# Reshaping a minibinder against a Granulicatella DUF1934 protein

The target was a DUF1934 domain-containing protein from Granulicatella.

Target sequence: MIRVHTKIIQAGETLQTELEAKIESIEWKVENEQLALSYQEKETQTKVDLLVSNGEIQLFRKGEVASQLLFQHQKKTKGRYQLAQGQEILFEIKTKNVEVSSDWKKISFEYQLSQLGENLGEFTVNMEILKENIVQ

Starting binder: MRIEFEATPLPDGRTLVRVRLIYGNRQLTLYIIFDPGAPPDINDETVLRILARIFGPPFVRFLRRLLRRRRQ

Backbone model:
């Protein structure tokens, strides 16, 4: 079970959202010092894959839309969504912080999304892994 | 909630579509790039699917509630 809490600040307004999902796979990758996990977003039937390390999160979504997002502590990165039939969305991601608890069960990151000079919002994401054994 | 679309041709033959989402007292602007020859066929449901990828499904659930209450 993973719980994802998102705080969004957009146009001067604050919105908070929460989702819970079953973890389909979870693995500690010793060779890379990474936590790899996946879950299904049931509303969109989209598989989400996360690769988590200290200071970095890679988020992949697979379904009708292929996407890759990279969050690096205090760095700017680019994100790309490849939509169906020759449609794409390109972002700039400015990550304020990436934090992972010592037991790897709490993952937190803050970032800004923008596109062609337009601010899409400021995001604070807190993920909590419940009732899972993460073997190091 | 109101969704406005504006298409602008790019010099390389692609099309830049500006999607403006207005909900309550808030506004969001999203740009989508369409390849040459791809019709810029986009509707409200496609926008909501895209927003679910950017902001997560709970945000879209909130927007759909606003749509049901304020469809007119």
């Amino acid at each position: 079970m993973i719980r994802v809490h998102t705080k969004i600040i957009q146009a001067g307004e604050t919105l908070q959202t929460e989702l819970e999902a079953k973890i389909e796979s979870i693995e500690w990758k010793v060779e890379n010092e990474q936590l790899a996990l996946s879950y299904q977003e049931k509303e969109t039937q989209t598989k989400v894959d996360l690769l988590v390390s200290n200071g970095e999160i890679q988020l992949f979504r697979k379904g009708e839309v292929a996407s890759q997002l990279l969050f690096q502590h205090q760095k700017k990165t680019k994100g790309r969504y490849q939509l169906a039939q020759g449609q794409e969305i390109l972002f700039e991601i400015k990550t304020k912080n990436v934090e992972v608890s010592s037991d790897w069960k709490k993952i937190s990151f803050e970032y800004q999304l923008s596109q062609l000079g337009e601010n899409l919002g400021e995001f604070t994401v807190n993920m909590e892994i419940l009732k899972e054994n993460i073997v190091q | 909630m109101r969704i406005e679309f504006e298409a602008t041709p790019l010099p390389d033959g692609r099309t830049l579509v500006r999607v403006r989402l207005i909900y309550g007292n808030r506004q969001l602007t999203l740009y989508i790039i369409f390849d040459p020859g791809a019709p810029p066929d986009i509707n409200d449901e496609t926008v909501l699917r895209i927003l679910a990828r950017i902001f997560g499904p709970p945000f879209v659930r909130f927007l759909r509630r606003l749509l049901r209450r304020r469809r007119q």

All structures and outcomes described here were computed, and none was measured in an experiment.

## Trial 1: Y31F

We began on the binder's third strand, where Y31 lay against the target's Q115, L116 and E118 and made a backbone hydrogen bond to Q115. With phenylalanine there, predicted binding was unchanged. F31 kept all these contacts, so the hydroxyl seemed dispensable. The starting design remained the parent sequence, the best so far and the basis for the next swap.

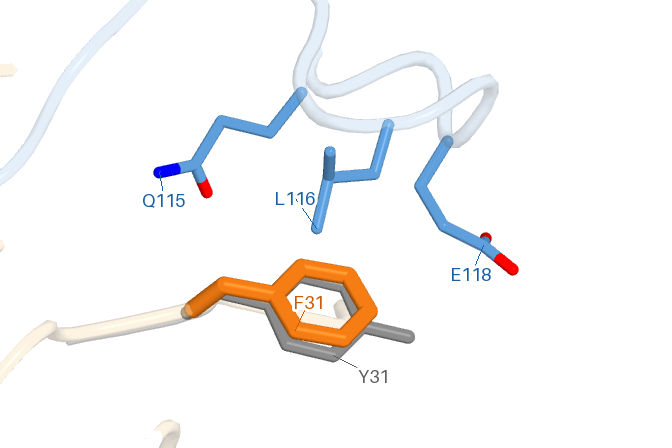
Y31F beside target Q115, L116 and E118, with the old side chain gray, the new one orange and the target's residues blue. In every panel, a dashed line is a polar contact in that particular model; the discussion ignores those that don't recur across predictions.

## Trial 2: R26K + P58L

Binder R26 formed a salt bridge with target E13, and P58, in the second helix, rested on target T17. The modelled interaction stayed about as strong, and neither swap was kept. Lysine preserved the bridge and reached the backbone of target A11, while leucine still met T17. Each apparently did its predecessor's job.

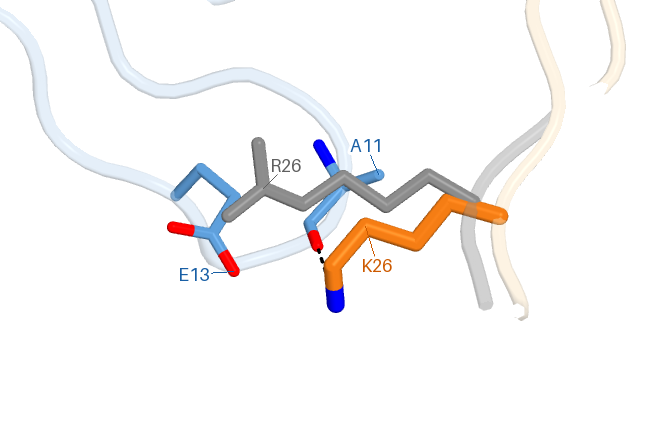
R26K near target A11 and E13, with the old binder laid onto the new pose.

## Trial 3: Y23N + L28E

Both binder residues met target Q10, Y23 through a hydrogen bond and L28 through packing that extended to target L120. The pair brought a large predicted loss and was dropped. The binder could no longer be placed reliably. A charge beside the greasy L120 may have been costly, but shortening residue 23 could also have mattered.

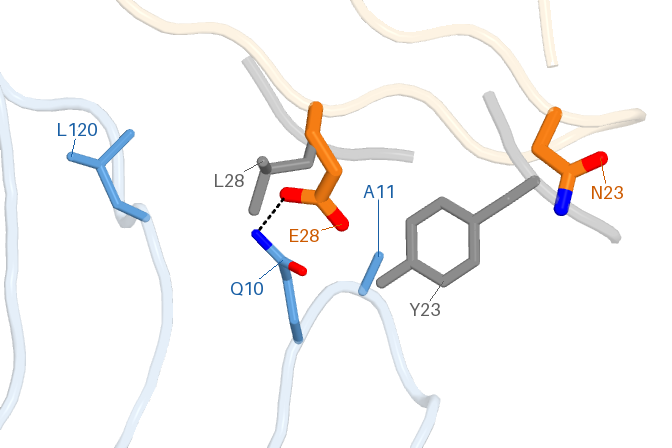
Y23N + L28E with target Q10, A11 and L120.

## Trial 4: R61Y

The binder's R61, in the second helix, made a salt bridge with target E43. Tyrosine left predicted affinity where it was, and the parent sequence stood. Y61 hydrogen-bonded to the same glutamate, suggesting that a neutral donor could stand in for the charge.

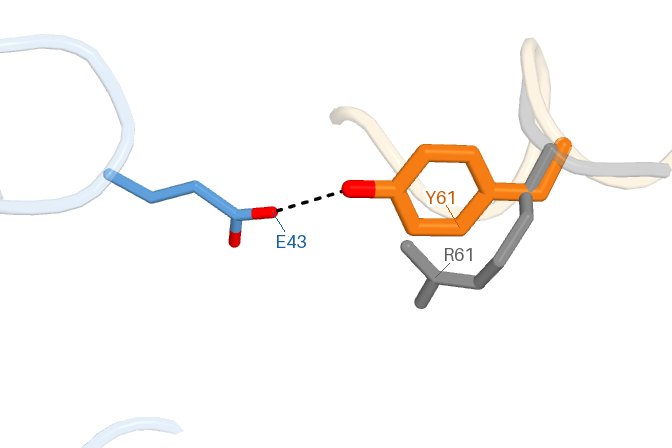
R61Y beside target E43, with the old binder laid onto the new pose.

## Trial 5: L28I + F59R

Binder L28 touched target Q10 and L120, while F59 leaned on target L15. By the model, this variant was about as likely to bind, and it was not adopted. I28 retained only Q10. R59 stayed against L15, adding a hydrogen bond to Q10 and a salt bridge to target E13. Meanwhile, binder R53 lost its hydrogen bonds to target T46 and Y81, so gains and losses may have cancelled.

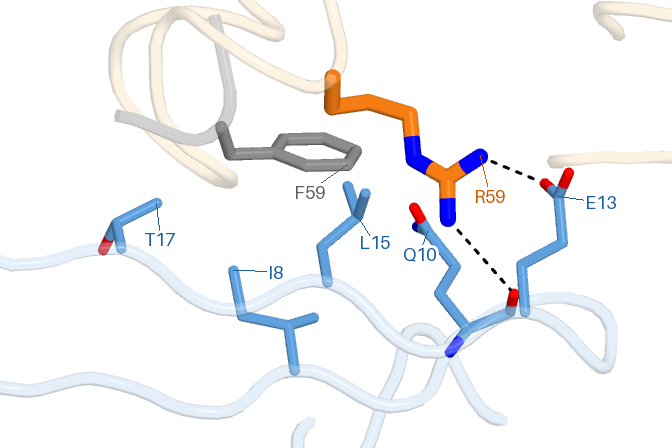
F59R among target I8, Q10, E13, L15 and T17.

## Trial 6: I50L + A52L

In the binder's first helix, I50 sat against target L83 and I89, and A52 just grazed target T44. Predicted binding was reduced, so we left both swaps behind. L50 kept the same partners and L52 now pressed against T44. The contacts did not explain the loss.

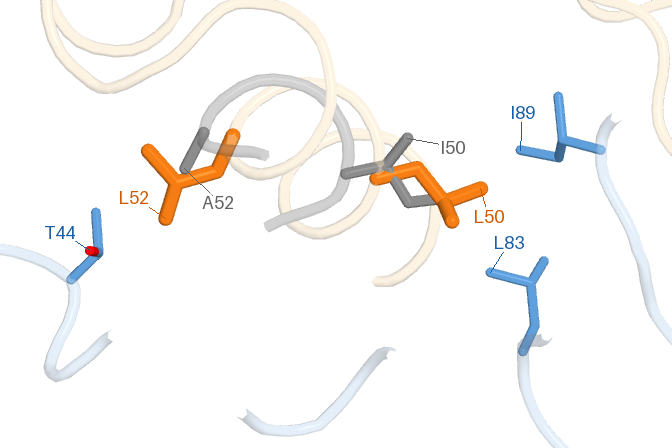
I50L + A52L with target T44, L83 and I89.

## Trial 7: A38V

A38 lay in a binder loop and had no lasting contact with the target. Valine produced a predicted gain, and this design became the parent sequence. V38 only brushed target Q85 and G86, and binder R53 lost its hydrogen bond to target T46. Perhaps the branched side chain steadied the loop, since the contacts offered little explanation.

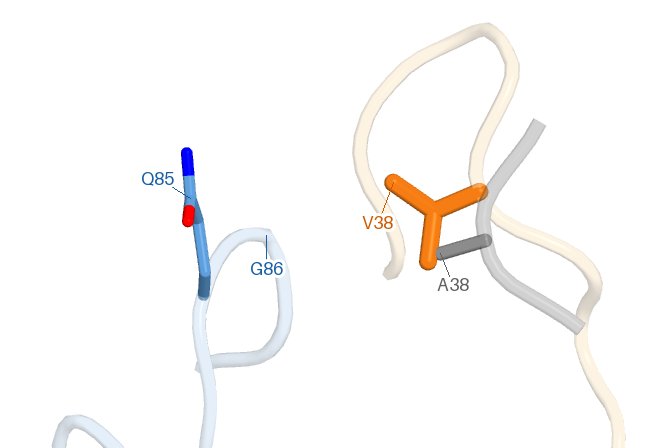
A38V near target Q85 and G86.

## Trial 8: I33L + R53H

Binder I33 paired its backbone with target E88 and set its side chain against L90. In the current parent sequence, binder R53 rested on target V65. The modelled interaction got stronger, and both swaps were carried forward. L33 kept its predecessor's contacts and added packing against E88, while H53 touched target T44 as well as V65. A compact ring may have fitted there better than a long, flexible arginine, though this trial could not separate the swaps.

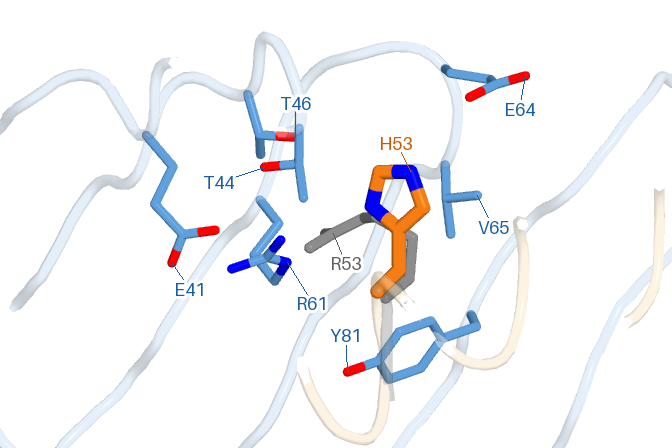
R53H amid target residues including T44, T46, E64, V65 and Y81.

## Trial 9: L16Y + I32Y

L16, on the binder's second strand, skimmed target L116, while I32, on the third, nestled against target L83 and I89. This pair was expected to reduce affinity sharply and was discarded. Both tyrosines kept the old partners, so no missing contact accounted for the drop. Their bulk may have strained the binder's fold or its fit against that hydrophobic patch.

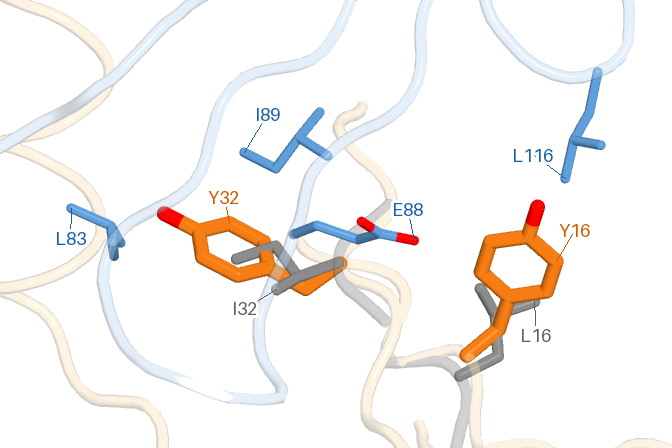
L16Y + I32Y with target L83, E88, I89 and L116.

## Trial 10: Y31L + F55W

Besides touching target Q115 and L116, binder Y31 now both contacted and hydrogen-bonded to E118. F55, in the first helix, lay against target I8, L120 and F123. The variant was less likely to bind, by the model, and the parent sequence stayed. L31 lost E118 altogether, whereas W55 kept its neighbours and added a hydrogen bond to the L120 backbone. Since phenylalanine had been tolerated at 31, losing the ring was a plausible cause, but tryptophan could also have crowded its site.

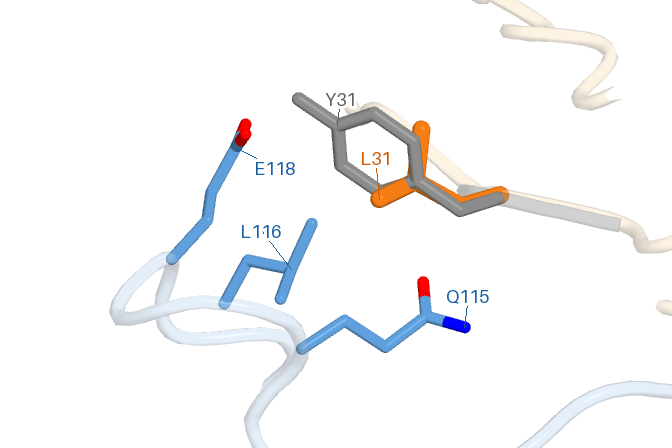
Y31L beside target Q115, L116 and E118.

## Trial 11: L30R + V38F

Binder L30 rested against target I89, and V38 lightly touched the target's Q85, G86 and Q87. Predicted binding fell steeply, and neither swap survived. No dependable bound arrangement emerged. Arginine may have forced a charge into hydrophobic surroundings, or phenylalanine may have overfilled the space by the loop.

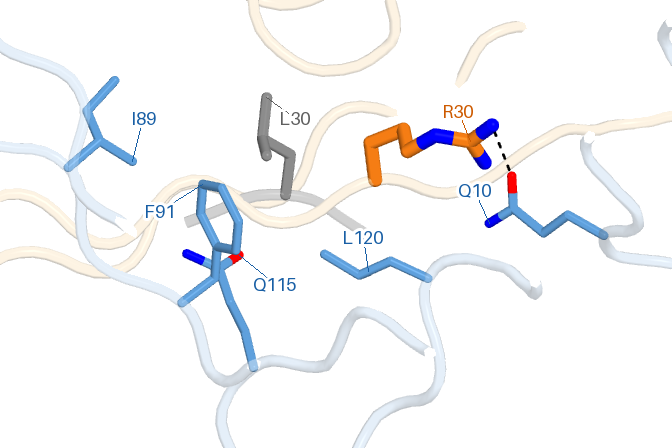
L30R among target Q10, I89, F91, Q115 and L120.

## Trial 12: L28A + T29I

On the binder's third strand, L28 met target Q10 and L120, and T29 lay against target E118 and hydrogen-bonded to it. The modelled interaction got weaker, so the pair was set aside. Both new residues made only glancing contact, and binder Y31 also lost its bond to E118. Alanine was probably too small to fill the space, and isoleucine lacked threonine's hydroxyl; either could have contributed.

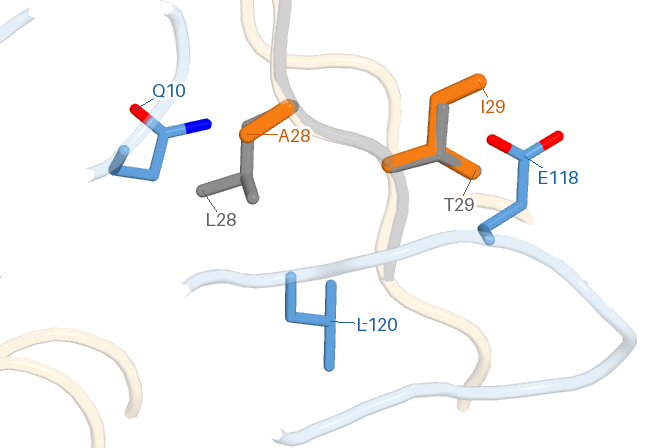
L28A + T29I with target Q10, E118 and L120.

## Trial 13: L30F + Y31Q

Binder L30 touched target I89, while Y31 spread across target Q115, L116 and E118. The result was a predicted loss, and we kept the parent sequence. F30 held I89 and reached target L120, but Q31 retained only the backbone bond to Q115, and binder T29 lost its bond to E118. This again pointed toward a ring at 31, without clearing L30F.

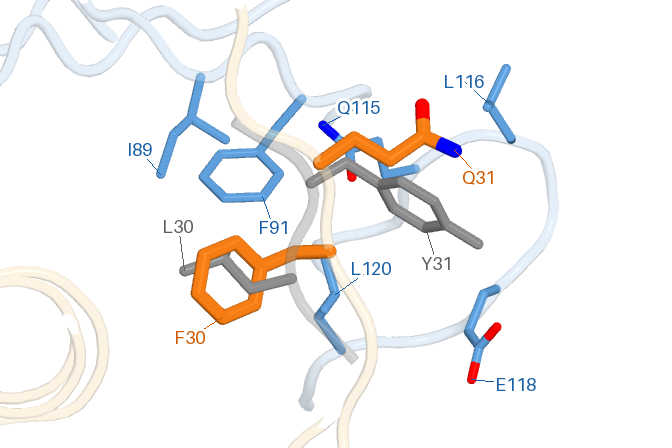
L30F + Y31Q with target I89, F91, Q115, L116, E118 and L120.

## Trial 14: D35L

D35, in the loop after the binder's third strand, touched target G86 and shared a backbone hydrogen bond with it. Leucine made no real difference to predicted binding and was not retained. Both contacts persisted, probably because the pairing relied on the main chain and had no need of a charge.

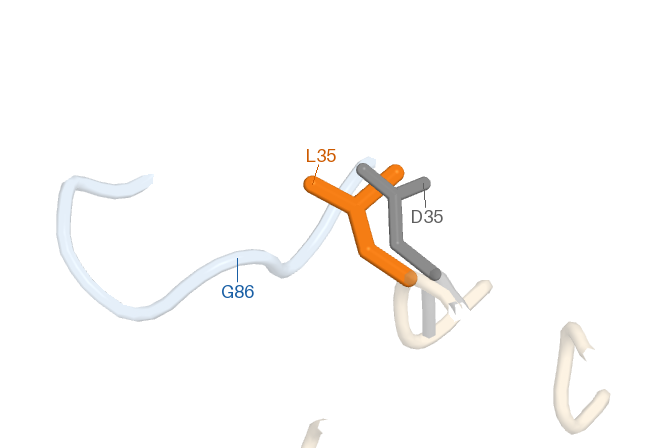
D35L beside target G86.

## Trial 15: Q27R + L33I

Binder Q27 made a backbone hydrogen bond to target Q10, and L33 paired with target E88 while touching E88 and L90. Expected affinity held level, leaving the parent sequence in place. R27 only grazed target Q10 and A11. The restored I33 gave up packing against E88 but kept the backbone bond and L90, which were presumably the more important contacts.

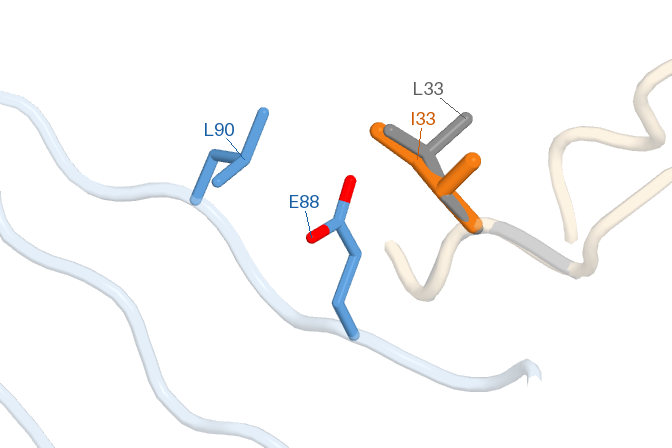
L33I beside target E88 and L90.

## Trial 16: Q27E

Here glutamate replaced binder Q27, whose link to target Q10 ran through the backbone. Predicted binding was essentially unchanged, and the swap was not taken up. E27 lost that bond and merely brushed target Q10 and A11, suggesting that little depended on this position.

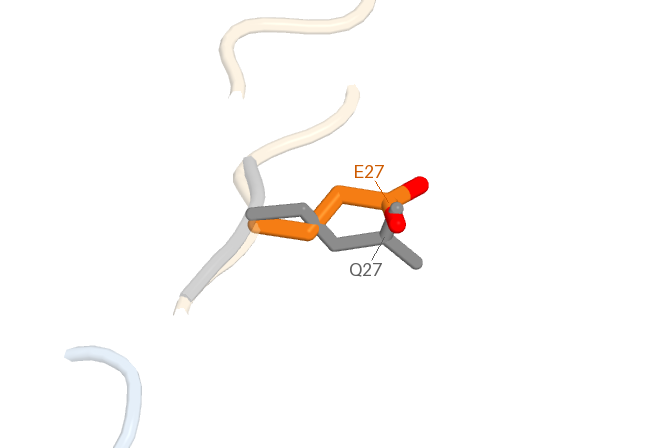
Q27E, with no target residue close enough to be drawn.

## Trial 17: L28P + R61W

Binder L28 lay against target Q10 and L120, and binder R61 formed its salt bridge with target E43. Together the swaps were expected to reduce affinity, and they were dropped. P28 scarcely reached Q10, and W61 found no stable partner. Binder Y23 also lost its bond to Q10, and T29 let go of target E118. Proline may have distorted the strand, although the missing link to E43 could have shared the blame.

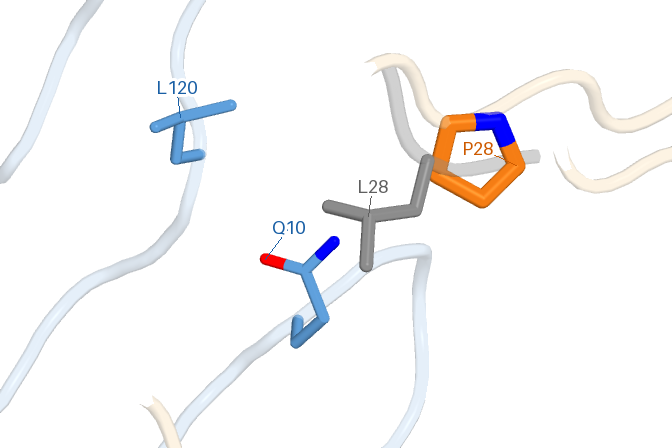
L28P near target Q10 and L120.

## Trial 18: Q27R

Arginine alone now replaced binder Q27, with its backbone bond to target Q10. The modelled interaction was neither stronger nor weaker, and the parent sequence stayed. This time the bond survived. Since Q27R was neutral both alone and alongside L33I, R53H appeared to be the likelier source of the predicted gain in trial 8.

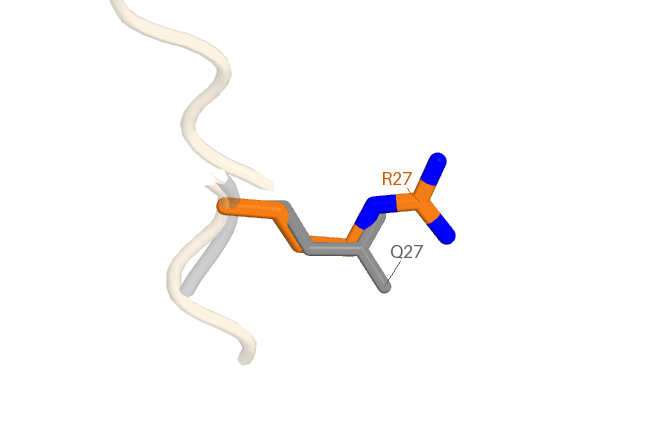
Q27R, with no target residue near enough to be shown.

## What this target wants from a binder

The best design came from trial 8 and carried I33L + A38V + R53H. Its predicted binding was greatly improved over the start, and its interface was modelled with confidence.

Final binder: MRIEFEATPLPDGRTLVRVRLIYGNRQLTLYILFDPGVPPDINDETVLRILAHIFGPPFVRFLRRLLRRRRQ

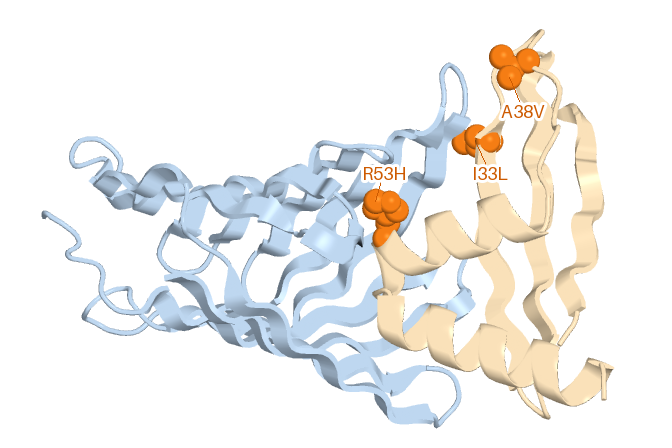
The whole final complex, with the target pale blue, the binder pale orange and the side chains that differ from the start as orange spheres.

The predictions favored an interface built on the binder's third strand and the adjoining loop, with backbone bonds from 31, 33 and 35 to target Q115, E88 and G86. Along that strand, they favored medium-sized aliphatic residues at 28, 30, 32 and 33, facing target L120, I89, L83 and L90. Threonine at 29 suited target E118, and an aromatic ring at 31 covered Q115, L116 and E118.

Beyond the strand, valine was preferred to alanine at binder position 38, and histidine probably to arginine at 53. The best design also kept hydrophobic I50, I54 and F55 against target L83, F91 and F123, though none was tested alone. Binder positions 26 and 61 accepted alternatives that still engaged target E13 and E43, with a positive charge and a hydrogen-bond donor respectively. Positions 27 and 35 tolerated quite different side chains.

The designs predicted to bind less well suggested what to avoid: charge at binder positions 28 or 30, alanine or proline at 28, losing the ring at 31, and extra bulk at 32 or 38. Each of those swaps came with a partner, so these warnings remained inferences.